# Side-chain swaps in a minibinder for a DUF541 protein

The target is a DUF541 domain-containing protein from Bacillota.

Target sequence: MRTITVKGTGNVSARPDYIILSLNIETLSKTYDRAMSEATERIERLQGAAVCVGYHKEDLKTTSFDVQTRYENVKDRQGNYKREFVGYACSYRLKLAFDFDSKQLAKVISAIADCGAKPELSIAFTVRNPSAVSEKLLISATENARAKAEILCKASGSTLGQLLNIDYNWGELNVYSRTSYEVEDCIQPLMAMSKCSAPEIEPDDIDVSDTVAFTWEIQ

Starting binder sequence: SSVEEEEVTLINKKGEKAKMILTRIRIAKGGKAFYEFKFKFDPSSDYKFALKVLLYLALYYAKNQ

Predicted complex (target, then binder):
Amino acid sequence: MRTITVKGTGNVSARPDYIILSLNIETLSKTYDRAMSEATERIERLQGAAVCVGYHKEDLKTTSFDVQTRYENVKDRQGNYKREFVGYACSYRLKLAFDFDSKQLAKVISAIADCGAKPELSIAFTVRNPSAVSEKLLISATENARAKAEILCKASGSTLGQLLNIDYNWGELNVYSRTSYEVEDCIQPLMAMSKCSAPEIEPDDIDVSDTVAFTWEIQ
Amino acid sequence: SSVEEEEVTLINKKGEKAKMILTRIRIAKGGKAFYEFKFKFDPSSDYKFALKVLLYLALYYAKNQ
């Protein structure tokens, strides 16, 4: 049996249309009740900030909660190390998600800054429906593979036959890289170009690709 | 598939400090494509300055990725 195997490469450009704000509050106290009440107060401030900019309290979602006891190693007068209780650490992670809007993002960040909760904060730009992007990507890869197979068959005087195999390797290779640097005195001109208001912008598209291997019978 | 991190420390003329971490995630896995640009600052930073920097950098990279 004669066959052709072709690797189809799919490409999709997708514009980020969704913002996820992730907030983390951590408190530490010698008593469980104090650690919890401090966390509750800061969460209530965040809920107030969210309401102030047009959300309901329930739109600010708790994604995780954890309480751990903390100890540290201390050296006694004999030079021996022992663990000493430091307190209860409460960690709350919260999420607020909304459609991409640079002015709304600025309002949300400003409200968080003014409420005094001082959460750890991260901003993520992504797509609302990643499954839709993945579907388009696989369709694109399939179309690319078939087109290549047809070209090769035509050029070789063969005819593309029945599909025999699809090989979609789900193994993930993560290339991790990290750069680190410090900028002094140079960043101020860039930041000073904009007063206290956030600019109105639209994001550029993100290019995503994937590869699928196909095998056909040929005549 | 990649995860890329960029870490920068920014210091203004007043001596206020913001430590920023940008993470770019582009993953195709299990029939799902996932991508995200994430911006985070170190909580030891000068808080209001760090939030302002975070906002500007996030919007800058959304435009100029």

Every structure and outcome here is a computer prediction, not a measurement.

## Strand 1 and the start of the helix

How does E6->N/L10->F/L51->V affect recognition of the target? Binder E6 hydrogen-bonds to target Y181, while binder L10 and L51 rest on target I187 and A113, respectively.

Result: Predicted recognition suffers, so the start remains the working design. Binder N6 has no steady partner, F10 only grazes target V183, and V51 shifts to target L121. A looser strand 1 may be responsible, since a backbone bond to target S177 also goes.

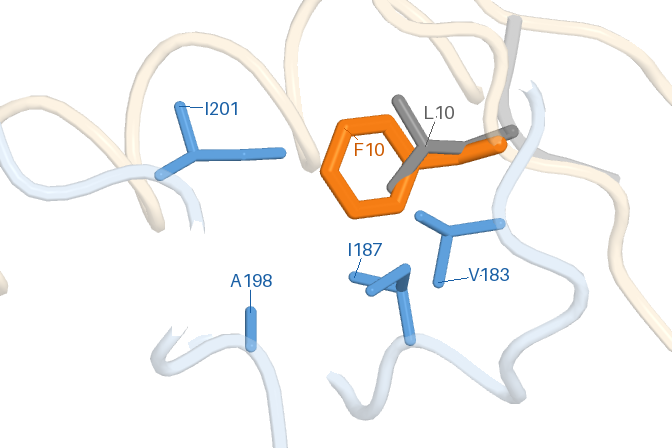
L10->F near target V183 and I187, with the old side chain gray, the new one orange and target residues blue. The close-ups each come from a single predicted structure, whose polar contacts are dashed; only those that persist from model to model count as bonds in the text.

Does V8->A/L51->M give better affinity than the working design? Binder V8, on strand 1, lies against target Y181, and the helix's L51 meets target A113.

Result: Yes, predicted affinity is better, and this becomes the working design. Binder A8 still meets target Y181, while M51 reaches target I109, I112, A113 and L121. Flexible methionine plausibly fills this hydrophobic patch better, though neither swap is tested alone.

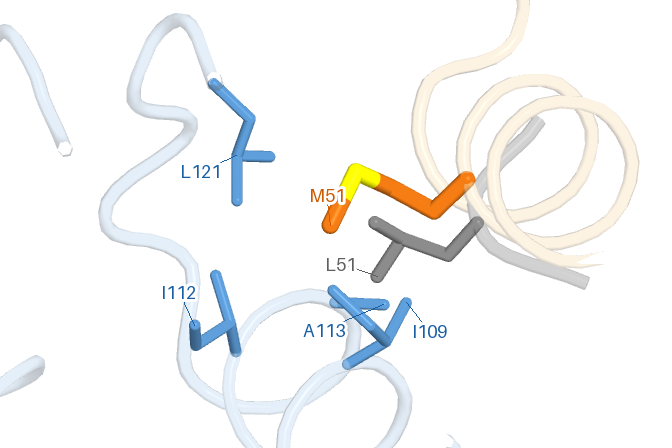
L51->M among target I109, I112, A113 and L121.

Is E7->S/F34->M/Y47->K worth making? Binder E7 pairs with the target backbone and hydrogen-bonds to target S180. Binder F34 lies among target A14, T126, V127, I206 and V208, and Y47 touches target K118 and bonds to the P119 backbone.

Result: Probably not; binding is predicted to fall sharply. The variant cannot be placed reliably on the target, so contacts cannot explain the loss.

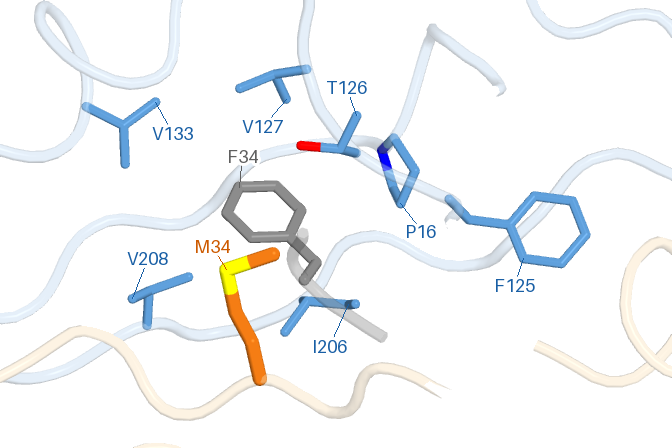
F34->M, overlaid on the working design's pose, near target T126, V127, I206 and V208.

## Side chains across the sheet and helix

Would R26->I/K29->S be a step backward? On binder strand 2, R26 skims target I206 and D207, and K29 leans on target D210.

Result: Yes, modelled binding worsens. Binder I26 finds no lasting contact, and S29 sits against target W170. Removing two positive charges near target aspartates may cost electrostatic attraction.

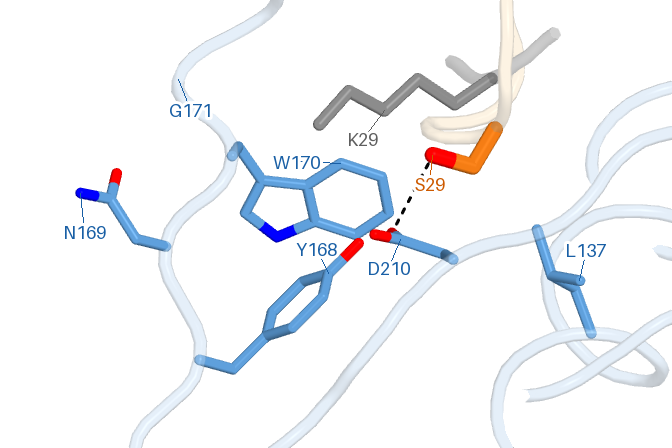
K29->S near target Y168, W170 and D210.

What does E6->M/V53->Y do to the bound state? Binder E6 both touches and hydrogen-bonds to target Y181, while the helix's V53 just reaches target L190.

Result: The modelled bound state is destabilised. Binder M6 stays against target Y181 without the hydrogen bond, Y53 makes no steady contact, and M51 loses target I109. The bulky tyrosine may unsettle the helix, but either swap could contribute.

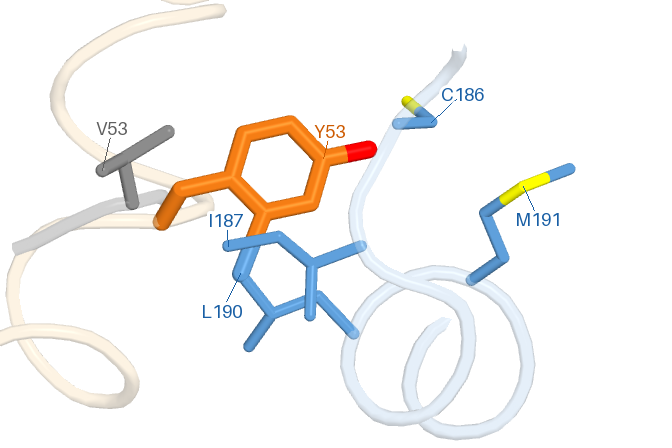
V53->Y near target C186, I187, L190 and M191.

How well is the target recognised after K13->I/Y47->D? Binder loop residue K13 brushes target D185, and Y47 engages target K118 and the P119 backbone.

Result: Predicted recognition suffers greatly. Binder I13 meets target I187 and D47 forms a salt bridge with target K118, but the P119 bond goes, as do helix contacts with target I112 and A113. A charge pair may be a poor substitute for an aromatic ring that helps seat the helix.

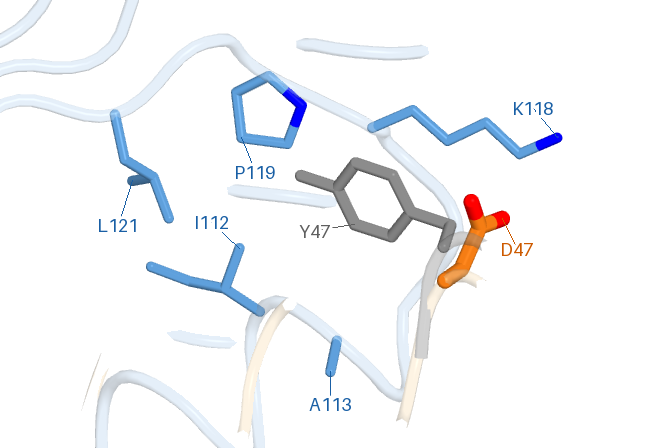
Y47->D near target I112, A113, K118 and P119.

Does L10->G/E36->D raise affinity? Binder L10 now rests on target C186, and E36, on strand 3, hydrogen-bonds to target S122 and touches A124.

Result: No, computed affinity is poorer. Binder D36 keeps both contacts, but G10 only skims target V183, and strand 1 loses a backbone bond to target S177. Glycine, flexible and lacking a side chain, may weaken that strand.

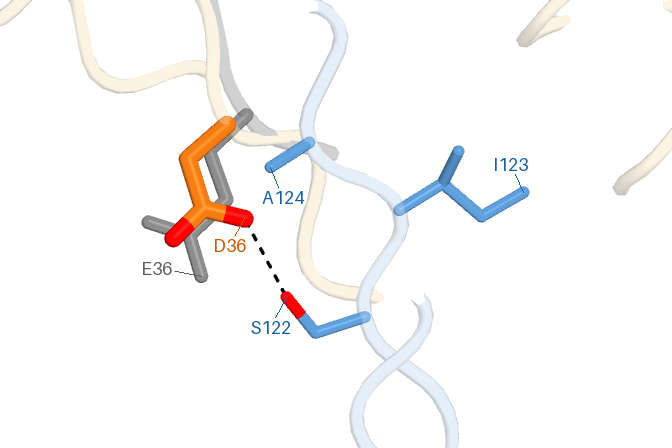
E36->D beside target S122, I123 and A124.

Is there a case for E4->L/L59->F? Binder E4, on strand 1, grazes target S177, and the helix's L59 lies against target S102 and I201.

Result: Probably not; weaker binding is expected. Binder L4 remains peripheral and F59 adds target L105, but binder M51 and L55 lose target I112 and I109, respectively. The ring may displace the helix in this setting, although losing E4 could also matter.

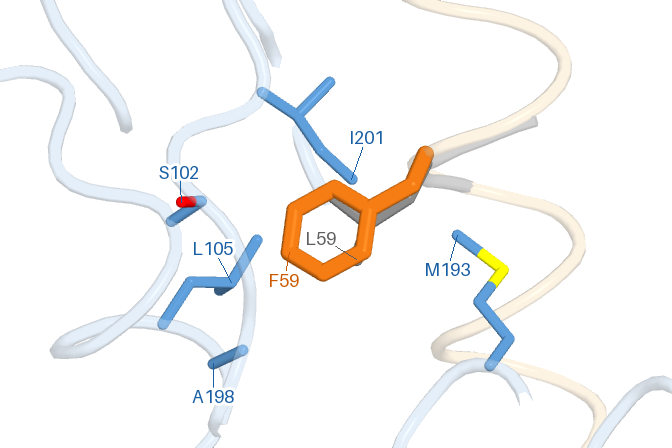
L59->F near target S102, L105 and I201.

## Strand 3 and the surface around target F125

Would Y35->N/L55->I set the binder back? Binder Y35 pairs with the backbone of target F125 and touches F125 and I206. The helix's L55 contacts target L105, A106 and I109.

Result: No, the prediction is closer to standing still, and the swaps are not kept. Binder N35 loses the packing but retains the backbone bond, which may matter more here. Binder I55, still hydrophobic, meets target I109 and S110.

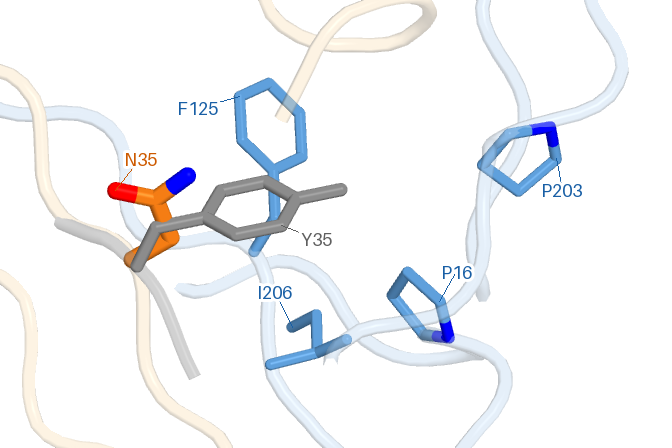
Y35->N near target F125, P203 and I206.

How does the bound state respond to I11->N/F37->G? Binder I11 makes backbone bonds with target V183 and D185, while F37 pairs with target I123 and lies against F125.

Result: It is strongly destabilised in the model, and the binder shifts position. Binder N11 has no steady contact, and G37 keeps its backbone bond but loses target F125. Replacing two good strand formers, one also supplying aromatic packing, probably undermines both strand pairings.

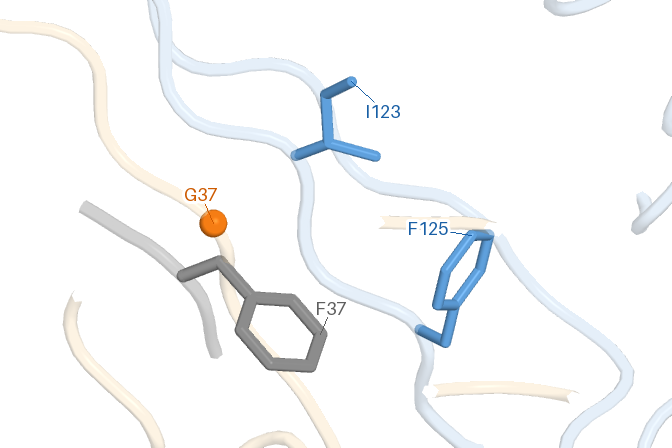
F37->G beside target I123 and F125.

What is the effect of F34->K/Y35->L/L54->A on recognition? Binder F34 contacts target A14, T126, V127, I206 and V208, Y35 covers target F125 and I206, and the helix's L54 touches target L121.

Result: Predicted recognition improves, making this the working design. Binder K34 lies along target A124 and T126, L35 keeps target I206 and the F125 backbone bond, and A54 grazes target L121 and I123. Binder A33 gains target V127 and I206, and F39 gains packing on target L121. Less bulk may let the neighbours settle closer, though no single swap can be credited.

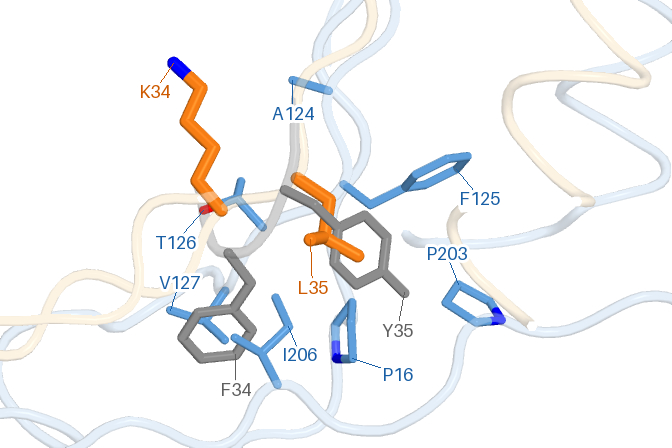
F34->K/Y35->L near target A124, F125, T126 and I206.

## The loop after strand 2 and the far end of the helix

Does E6->Q/G30->S/Y56->R improve on the working design's affinity? Binder E6 hydrogen-bonds to target Y181, G30 lightly touches a patch including target Y168 and D210, and Y56 rests on target P189 and M193.

Result: No, predicted affinity is about equal, and the working design stays. Binder S30 hydrogen-bonds to target D210, while binder Q6 and R56 make only glancing contacts. The new bond may offset those losses.

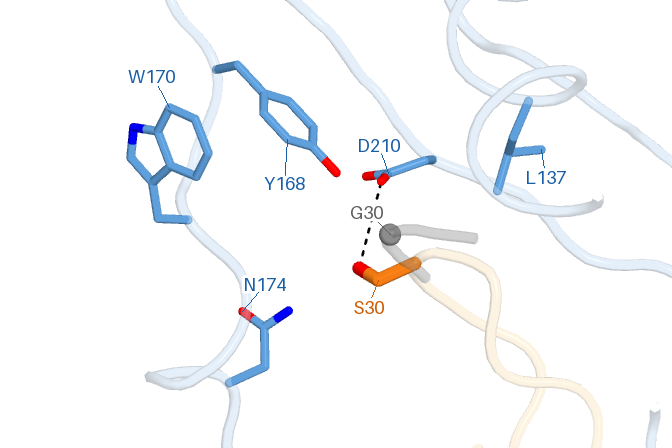
G30->S near target L137, Y168 and D210.

Would L10->F/I27->E/L59->M pay off? Binder L10 touches target C186 and L190, I27 skims target I206, and L59 now meets target F125 and I201.

Result: Not for binding; little change is expected, and the swaps are dropped. Binder F10 lies against target Y181, V183 and C186, while binder E27 and M59 keep their predecessors' contacts. Positions 10 and 59 seem to accept other hydrophobic shapes here.

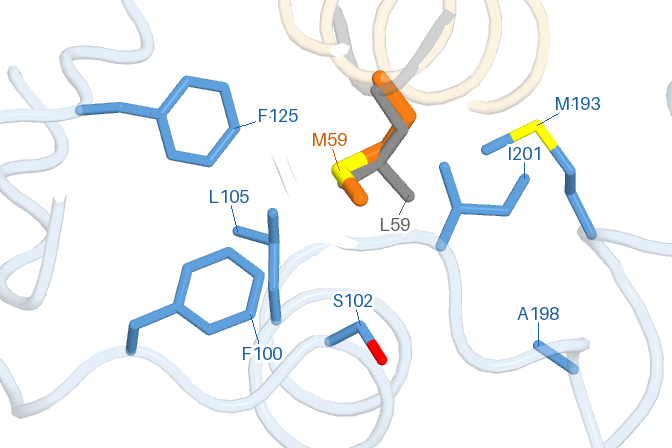
L59->M near target F100, L105, F125 and I201.

Would G31->E/K40->S/A58->I lose ground? Binder G31 sits lightly against the target helix spanning P130 to L137, K40 brushes target E120, and A58 contacts target I123 and F125.

Result: Yes, binding is predicted to worsen. Binder E31 presses on target P130, and binder S40 and I58 keep the same partners. Nearby, binder A28, A33 and K34 lose target V208, V127 and A124, respectively, suggesting that added bulk nudges this region away.

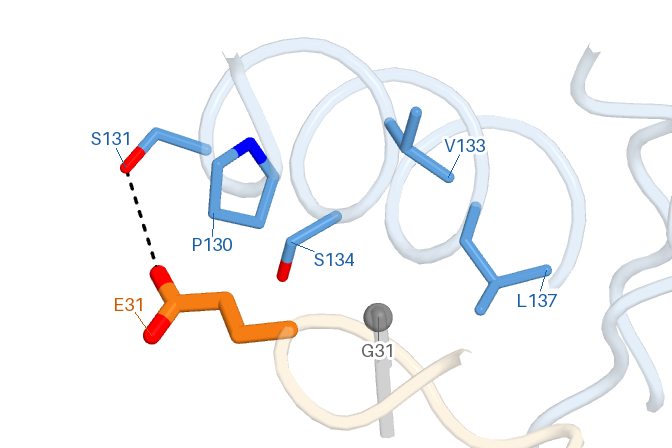
G31->E near target P130, V133, S134 and L137.

How would you describe the impact of A8->S/L59->F on the bound state? Binder A8 rests on target Y181, and L59 on target F125 and I201.

Result: The computed bound state is essentially unaltered, and the working design stands. Binder F59 adds target F100, S102, L105 and P199, while S8 only grazes target Y181. Broader helix packing may balance a looser strand 1, or neither may matter much.

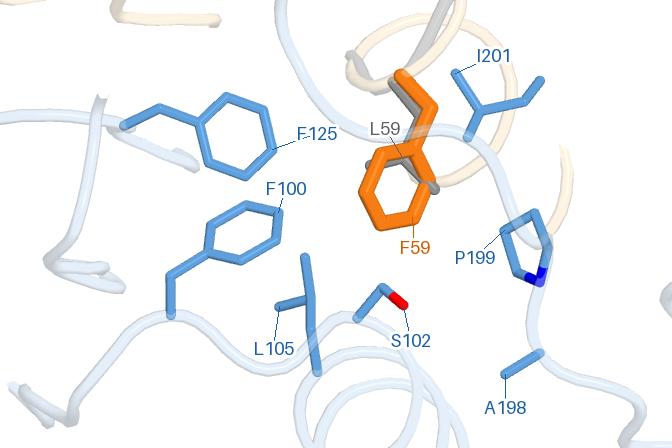
L59->F among target F100, S102, L105, F125, P199 and I201.

## The whole interface

The best design carries V8->A/F34->K/Y35->L/L51->M/L54->A. Its interface is confidently modelled, and it is predicted to bind far better than the start.

Final sequence: SSVEEEEATLINKKGEKAKMILTRIRIAKGGKAKLEFKFKFDPSSDYKFAMKVALYLALYYAKNQ

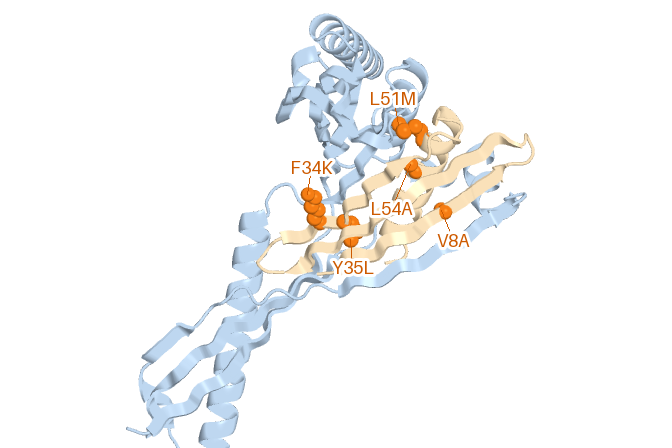
The final complex, with the target pale blue, the binder pale orange and side chains that differ from the start as orange spheres.

The predictions favor a binder that pairs backbone to backbone with two target segments: strand 1 along target V175 to D185, and strand 3 along target L121 to F125. The better designs keep strand-forming I11, aromatic F37 and a hydrophobic side chain at binder position 10.

On the binder helix, they favor tyrosine at 47 beside target K118 and P119, methionine at 51 against target I109, I112, A113 and L121, and hydrophobic residues at 55 and 59. Alanine is accommodated at 8 and 54, and positions 34 and 35 need no aromatic ring.

The predictions argue against charge at binder position 47, glycine at 10 or 37, added bulk at 31 and 58, and removing the positive charges at 26 and 29. Because every variant combines swaps, each of these preferences remains an inference.